# Designing a minibinder for an Oppiella nova short-chain dehydrogenase

The target is a short-chain dehydrogenase from Oppiella nova.

Target sequence: MYSMSKTALDMFTKCVALELGPKGIRANVVNPGPVKTEFIEIYRNVTKAKSDELYEEGAKRCPIGRVGEPLDVSKAVLYLTSDDASFVTGSNFVVDGGAQYV

Starting binder sequence: GSQSLIFIFIFDFDSEKAEEYSKEEYKEFFKRLIKSLDLEEEDEKELEELIDEVVDHIMNGKKVYHVPFRAKLKSGEIINIEIYVFVKNKKQ

Predicted complex (target, then binder):
């Protein structure tokens, strides 16, 4: 179930795609789920045990069985910016290991 | 409580067709859409100013632009948005 903020941004993206598509502009969103990020690195600097606990909790929420890594998100961005995605616009591309369904 | 949501916007820009709108037309279009996001007034104004910079960046032909933005919705939800703009055109 989308939160209010995700629904609004999804509609924003689709409106951009509809209005600006004729001008050759594509607009997409990458929606990351739980990801090992700079935020988690901050927690690791406080305590290792607390950092490990946060990753374990995140992994439980992902059907894939792990939290994402920055590279998981970067690959989606790379694809969407490439010519291979030239027919892709207005997309809400979720990269969350299945977390939103659990 | 606050929640951190990370959204990545990707614009695949073709400047030849994009020149059909003026800079002001782009800014006005985005300002109308920003109002639909239901942000607190202060954050809405800040996002409008940021979008003005993004439009200027796009119209100057720079290939990559990245800006983080944090806003509070009228619902009380806090969002973190990472805006990425990729300009892919044959001319600068």
């Amino acid at each position: 179930m989308y939160s209010m903020s995700k629904t609004a941004l999804d509609m924003f993206t689709k409106c951009v795609a509809l209005e600006l598509g004729p001008k050759g502009i594509r607009a997409n969103v990458v929606n990351p789920g739980p990801v090992k990020t700079e935020f988690i690195e901050i927690y690791r600097n406080v305590t290792k045990a607390k950092s490990d606990e946060l990753y374990e909790e995140g992994a439980k929420r992902c059907p894939i069985g792990r939290v994402g890594e920055p590279l998981d998100v970067s690959k989606a961005v790379l694809y969407l910016t490439s010519d291979d995605a030239s027919f892709v616009t207005g997309s809400n591309f979720v990269v969350d290991g299945g977390a939103q369904y659990v | 409580g606050s929640q951190s949501l990370i959204f990545i916007f990707i614009f695949d820009f073709d400047s030849e067709k994009a020149e059909e709108y003026s800079k002001e037309e782009y800014k006005e279009f985005f300002k109308r859409l920003i109002k639909s996001l239901d942000l607190e007034e202060e954050d809405e104004k800040e996002l409008e100013e940021l979008i003005d910079e993004v439009v200027d960046h796009i119209m100057n032909g720079k290939k990559v632009y990245h800006v983080p933005f944090r806003a509070k919705l009228k619902s009380g939800e806090i969002i973190n948005i990472e805006i990425y703009v990729f300009v892919k055109n044959k001319k600068q």

All structures and binding effects described here are computed predictions, not measurements.

## The first strand and its surroundings

Round 1. How does the variant with F7H, I8L and F9L stack up against the starting design, our first reference, on predicted binding?

Result: Roughly level, so the reference stays. All three edits lie on the binder's first strand. H7 keeps contact with target L9 but loses K6 and V29. Binder L8 retains the backbone hydrogen bond to target V30 while losing V77, and binder L9 packs against target F12 and T13 instead of L9, F12 and V29. The strand seems to tolerate some repacking.

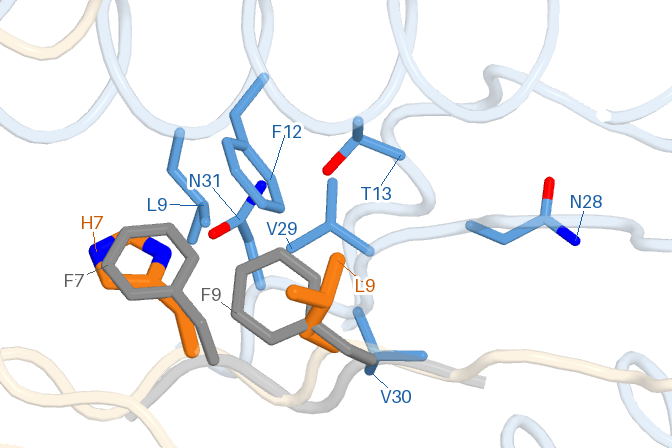
F7H and F9L near target L9, F12, T13 and V29, with old side chains gray, new ones orange and target residues blue. The close-ups each come from a single predicted structure, whose polar contacts are dashed; the text counts only contacts that most of the models share.

Round 2. Evaluate the effect of F7D on predicted affinity.

Result: No discernible effect, and the edit is dropped. Aspartate keeps only target V29 among the phenylalanine's partners, while binder E77 gains packing against target S5. Swapping a large hydrophobic ring for a small charged group can be costly, so this ring probably contributes little.

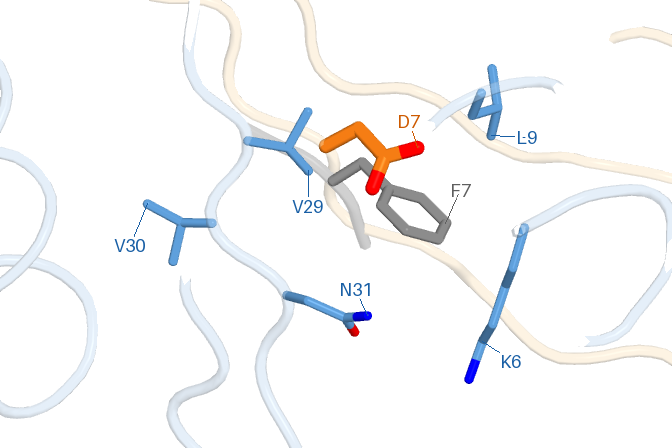
F7D with target K6, L9, V29, V30 and N31.

Round 3. What is the predicted binding consequence of A18Y, Y26F and K88Y?

Result: Decline, so none is kept. In the binder's helices, position 18 still only grazes target K23, and F26 covers target L20 and I25 as tyrosine does. On the third strand, Y88 loses the lysine's salt bridge to target D83 and hydrogen bond to the T81 backbone, though it also removes a like charge near R26. Those lost bonds are a plausible cause, but no edit is isolated.

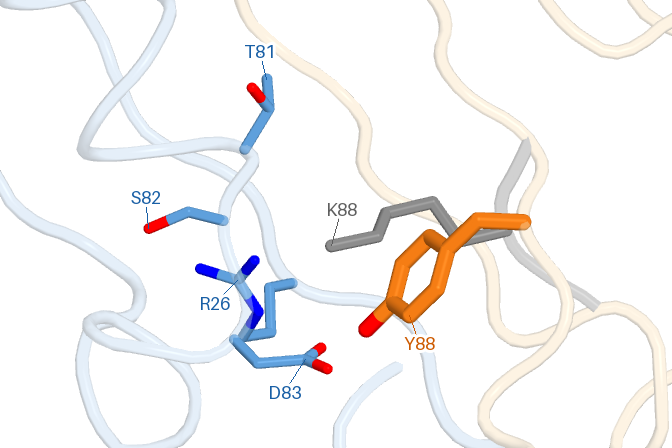
K88Y with target R26, T81, S82 and D83.

Round 4. What is the expected affinity change for I6T, I10F and F29S?

Result: None to speak of, and the reference stands. Binder T6 trades packing on target P32 for a backbone bond to V30. F10 moves its backbone bond from target N28 to R26 and leaves V77 and L80, suggesting a shifted strand. On the second helix, S29 gives up target V16 but hydrogen-bonds to E19 and K23. Gains and losses may cancel.

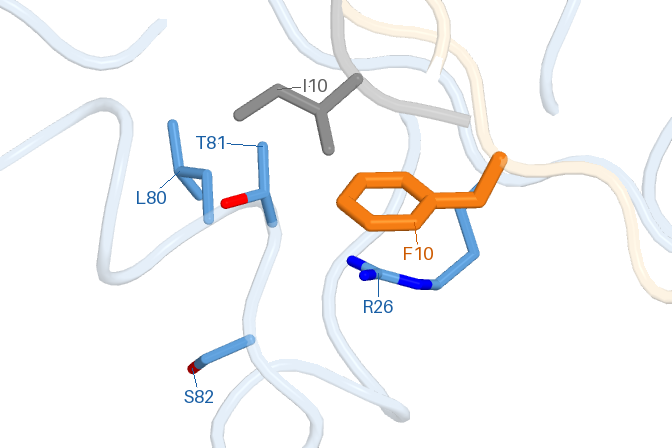
I10F near target R26, L80 and T81, with the old binder laid onto the new pose.

Round 5. Should I expect F11V to leave binding intact, or change it?

Result: Change it, for the better, according to the prediction, and this variant becomes the reference. On the first strand, F11 packs against target I25 and A27, whereas valine only brushes them and R26. Farther off, binder E77 gains packing on target S5 and hydrogen bonds to S3 and the S5 backbone. Valine suits β-strands, and its smaller size may let the binder settle more comfortably.

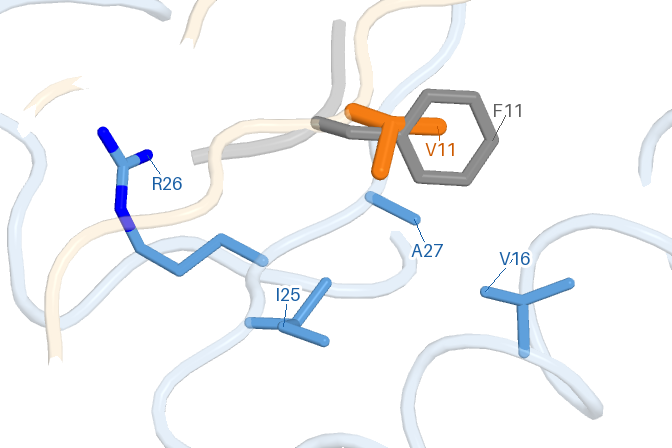
F11V with target V16, I25, R26 and A27.

Round 6. How does the variant with F7Q, I8F and E77L compare with the reference on predicted binding?

Result: It falls behind and is set aside. Binder Q7 makes only glancing contacts. F8 loses the backbone bond to target V30 and the packing on V30 and V77, meeting T13 instead. On the third strand, leucine at 77 cannot reproduce the glutamate's hydrogen bonds to target S3 and S5. Since position 7 tolerates other residues, the other two edits are likelier causes, though this is unproven.

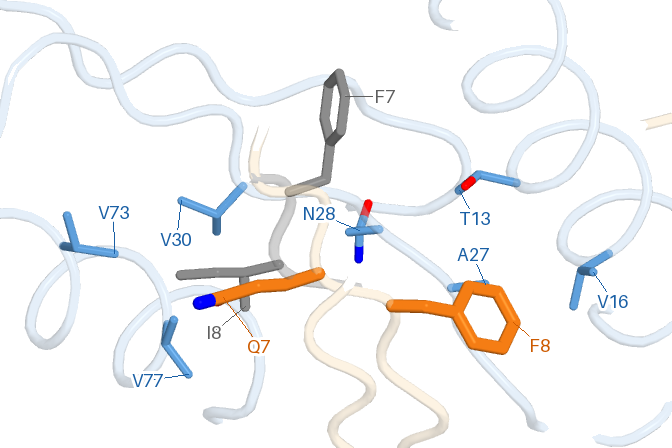
I8F and F7Q near target T13, N28, V30 and V77, with the old binder laid onto the new pose.

## Across the sheet and the loop between the helices

Round 7. Evaluate the effect of L73I on modelled affinity.

Result: Affinity is essentially unchanged, so leucine stays. Either isomer on the binder's second strand packs against target S5, as their similar size and hydrophobicity would suggest. Elsewhere, binder D12 gains a backbone bond to target G24, and binder L5 loses target K6.

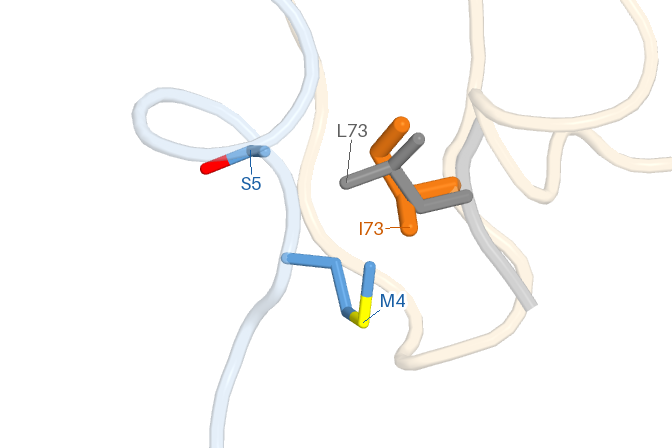
L73I with target M4 and S5.

Round 8. What does D12E do to predicted binding?

Result: Nothing, and the reference keeps aspartate. Both acids on the first strand form a backbone bond and a salt bridge with target R26. The longer glutamate loses some packing on that arginine but preserves the charge pairing, which may explain the tie.

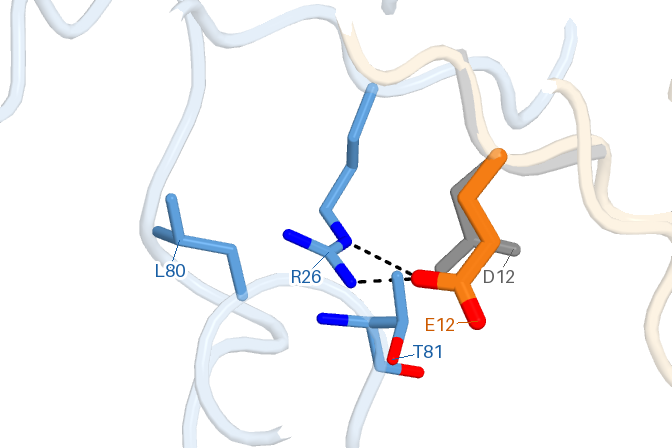
D12E with target R26, L80 and T81.

Round 9. What affinity change is expected for F7M?

Result: Hardly any, so it is not adopted. Flexible methionine rests against target F12 in place of K6, L9, V29 and N31. As with F7D, losing most or all of the ring's contacts seems to cost little.

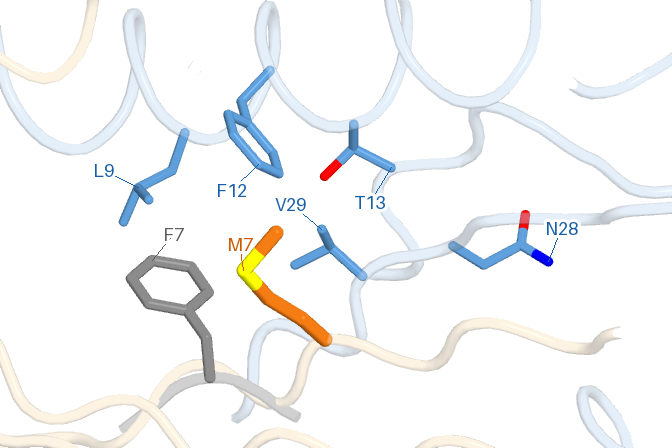
F7M near target L9, F12 and V29, with the old binder laid onto the new pose.

Round 10. Should I expect L5I, Y21F and K88L to preserve binding, or alter it?

Result: Alter it, with a large predicted loss, and all three are discarded. Binder I5 still packs against target K6. In the loop between the helices, F21 keeps target L20 and K23 but lacks the hydroxyl that bonds to E19. L88 touches target T81 but forfeits the backbone hydrogen bond and the D83 salt bridge. Binder E77 also loses bonds to target S3 and the S5 backbone. These polar losses may add up, but their shares cannot be separated.

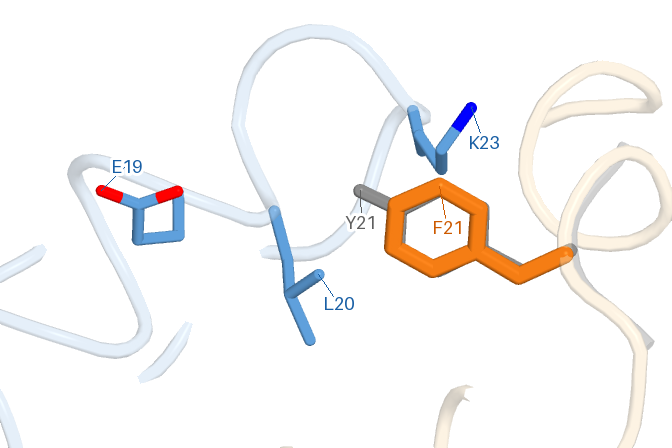
Y21F with target E19, L20 and K23.

Round 11. Where does D14F stand against the reference on predicted binding?

Result: About level, and the reference is retained. At the end of the first strand, D14 makes a backbone bond to target G24, which F14 merely skims. Binder E77 and I79 also lose some contact with target S5. The ring finds no new surface to cover, and the G24 bond appears dispensable.

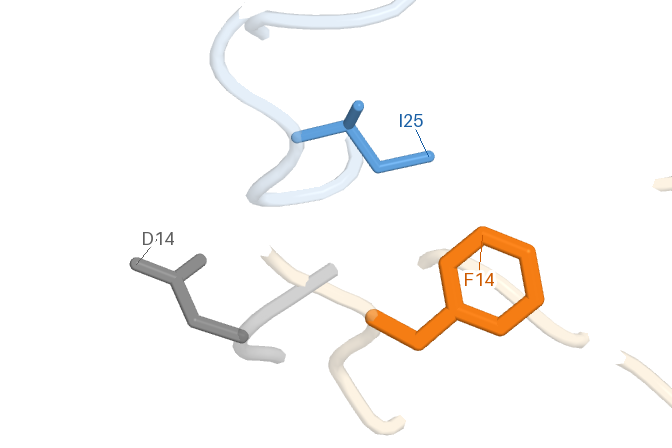
D14F beside target I25.

## The helical face and neighboring strands

Round 12. Evaluate the effect of Y26W on computed affinity.

Result: Affinity decreases, so tyrosine stays. On the second helix, Y26 packs against target L20 and I25, while tryptophan keeps only I25. Binder Y21 loses its bond to target E19, and first-strand contacts rearrange. The larger ring may fit poorly here and disturb its neighbors.

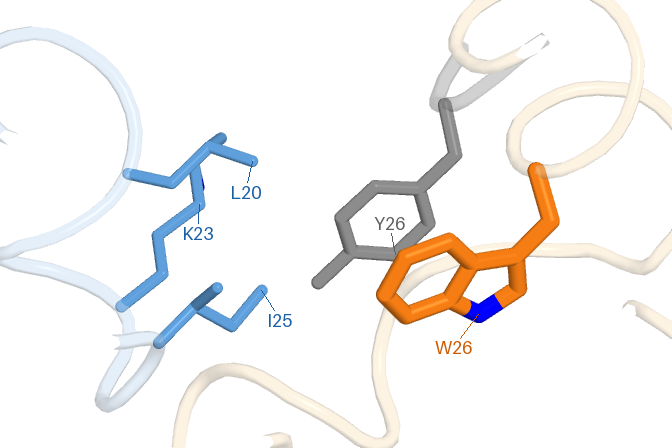
Y26W with target L20, K23 and I25.

Round 13. Describe the predicted binding consequence of D12S, F30L and F86Q.

Result: None, and they are not carried forward. Binder S12 replaces the salt bridge with hydrogen bonds to target R26 and the T81 backbone. On the second helix, L30 barely reaches target F12 and V16, but binder I34 now packs against F12. On the third strand, Q86 exchanges packing on target V77 and T81 for a hydrogen bond to T81. The new contacts may offset the lost ones.

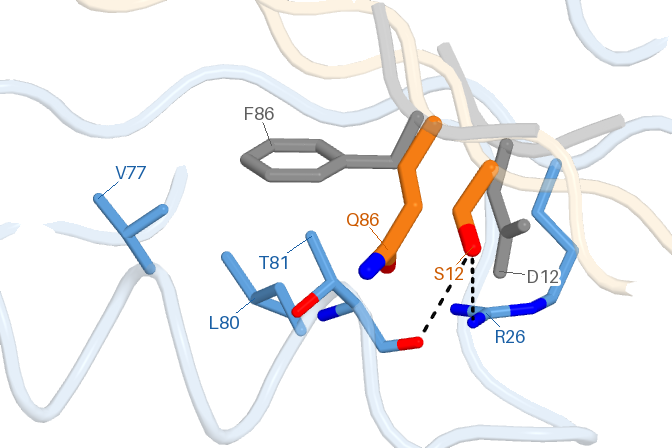
D12S and F86Q with target R26, V77, L80 and T81.

Round 14. What is the expected affinity change for E20N?

Result: A negligible one, so glutamate remains. On the first helix, E20 forms a salt bridge with target K23, whereas neutral asparagine has no lasting target contact. Binder A18 also loses its backbone bond to K23. Salt bridges exposed to water often contribute little, which may be the case here.

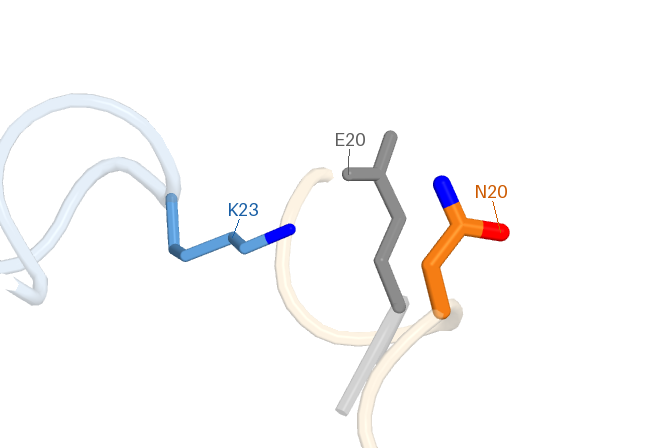
E20N with target K23.

Round 15. Is Y26I predicted to leave binding intact, or change it?

Result: Change it, for the worse, and the edit is rejected. Isoleucine makes no stable target contact, abandoning L20 and I25. Binder A18 and Y21 lose their bonds to target K23 and E19. Together with Y26W, this suggests that the site needs a ring of tyrosine's size and shape, beyond mere hydrophobicity.

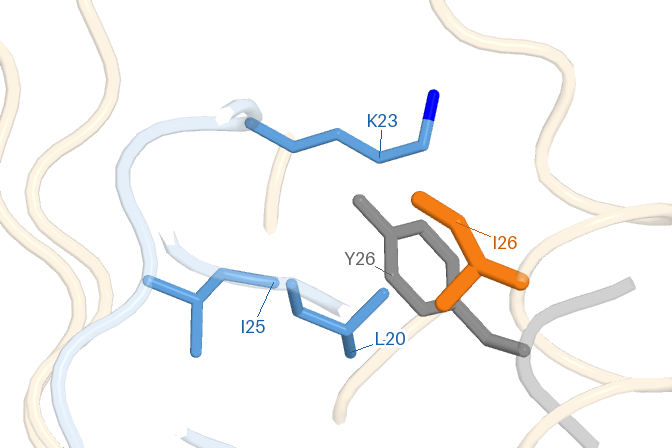
Y26I with target L20, K23 and I25.

Round 16. How does the variant with F29I, L73F and I81L stack up against the reference on predicted binding?

Result: Ahead of it, and it becomes the new reference. Binder I29 only grazes target E19 and L20, which the phenylalanine covers along with V16. Nearby, binder R32 gains a salt bridge to target E19, and L33 reaches V16. In the sheet, F73 and L81 keep their respective contacts with target S5 and L9. Less bulk at 29 may make room for its neighbors, but no edit can take sole credit. The gain comes despite binder Y21 losing its bond to target E19, so that bond seems inessential.

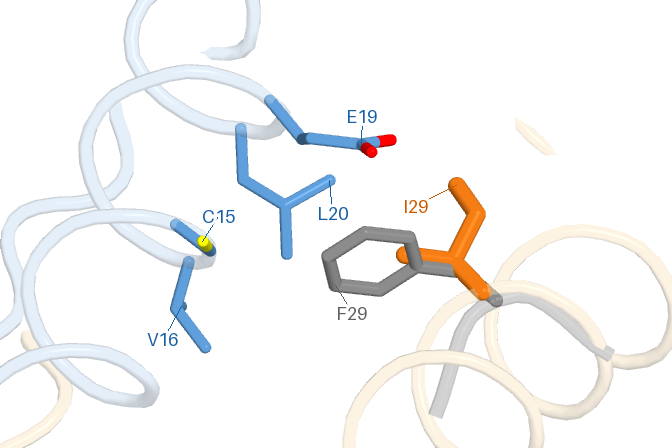
F29I with target C15, V16, E19 and L20.

## The first strand beside target R26

Round 17. Evaluate the effect of I10Y on predicted affinity.

Result: No discernible effect, so isoleucine stays. Like F10 in round 4, tyrosine moves the backbone bond from target N28 to R26 and leaves V77 and L80. It adds a hydrogen bond to target D83, while binder K88 loses its bond to the T81 backbone. An aromatic ring here seems to select a different, comparably favorable arrangement.

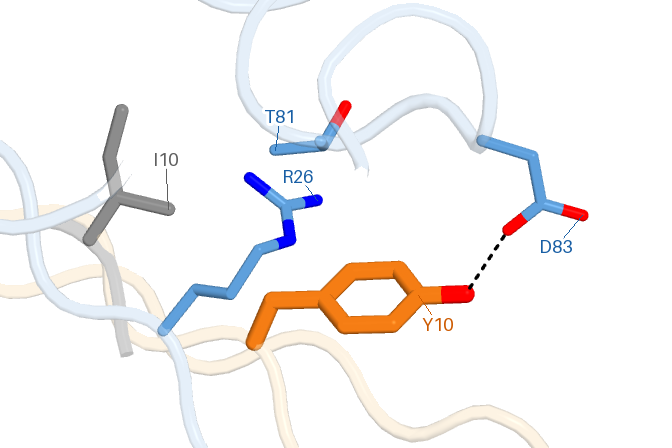
I10Y near target R26, T81 and D83, with the old binder laid onto the new pose.

Round 18. What is the predicted binding consequence of S2H, I6Q and D12E?

Result: Improvement, and all three are carried forward. Binder position 2, in the opening loop, stays clear of the target, Q6 just brushes target P32, and E12 keeps the aspartate's contacts with R26. Elsewhere, binder Y26 gains packing and a hydrogen bond to the backbone at target K23, K17 meets target G24, and E20 loses its salt bridge. D12E alone is neutral on an earlier reference, and the edited residues' own contacts do not explain this gain.

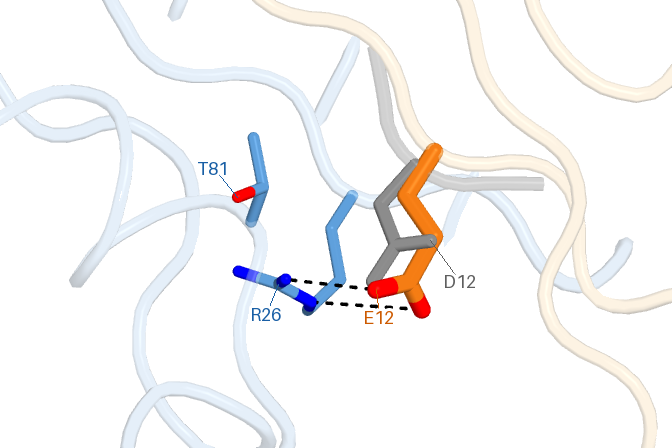
D12E with target R26 and T81.

## What the target wants from a binder

The best design is the round 18 variant, carrying S2H, I6Q, F11V, D12E, F29I, L73F and I81L. Its modelled interface is confident, and it is predicted to bind far better than the starting design.

Final binder sequence: GHQSLQFIFIVEFDSEKAEEYSKEEYKEIFKRLIKSLDLEEEDEKELEELIDEVVDHIMNGKKVYHVPFRAKFKSGEIINLEIYVFVKNKKQ

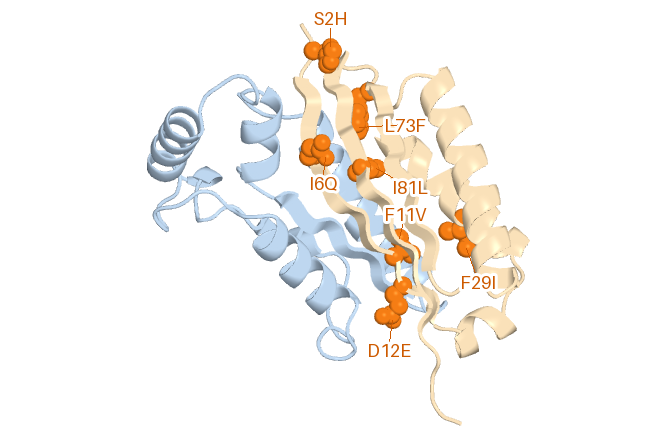
The whole final complex, with the target pale blue, the binder pale orange and the side chains that differ from the start as orange spheres.

The predictions favor a binder strand that pairs with the target's strand, with backbone bonds from binder positions 8, 10, 12 and 14 to target V30, N28, R26 and G24. Isoleucines at 8 and 10 cover the hydrophobic patch around target V77, and valine is preferred to phenylalanine at 11. Either acid at 12 suits target R26, while position 7 accepts varied chemistry.

On the second helix, they favor tyrosine at 26 against target L20, K23 and I25. Hydrophobic residues at 29, 30, 33, 34 and 37 cover the target helix from A8 to K23, with binder R32 pairing with target E19. Around the sheet, the best design uses binder F73 and L81 against target S5 and L9, E77 for hydrogen bonds around target S3 and S5, and K88 for one to the target T81 backbone.

The clearest edits to avoid are tryptophan and isoleucine at 26. Removing the polar groups at 77 or 88, or placing phenylalanine at 8, also looks risky, although those predicted losses all come from combined edits.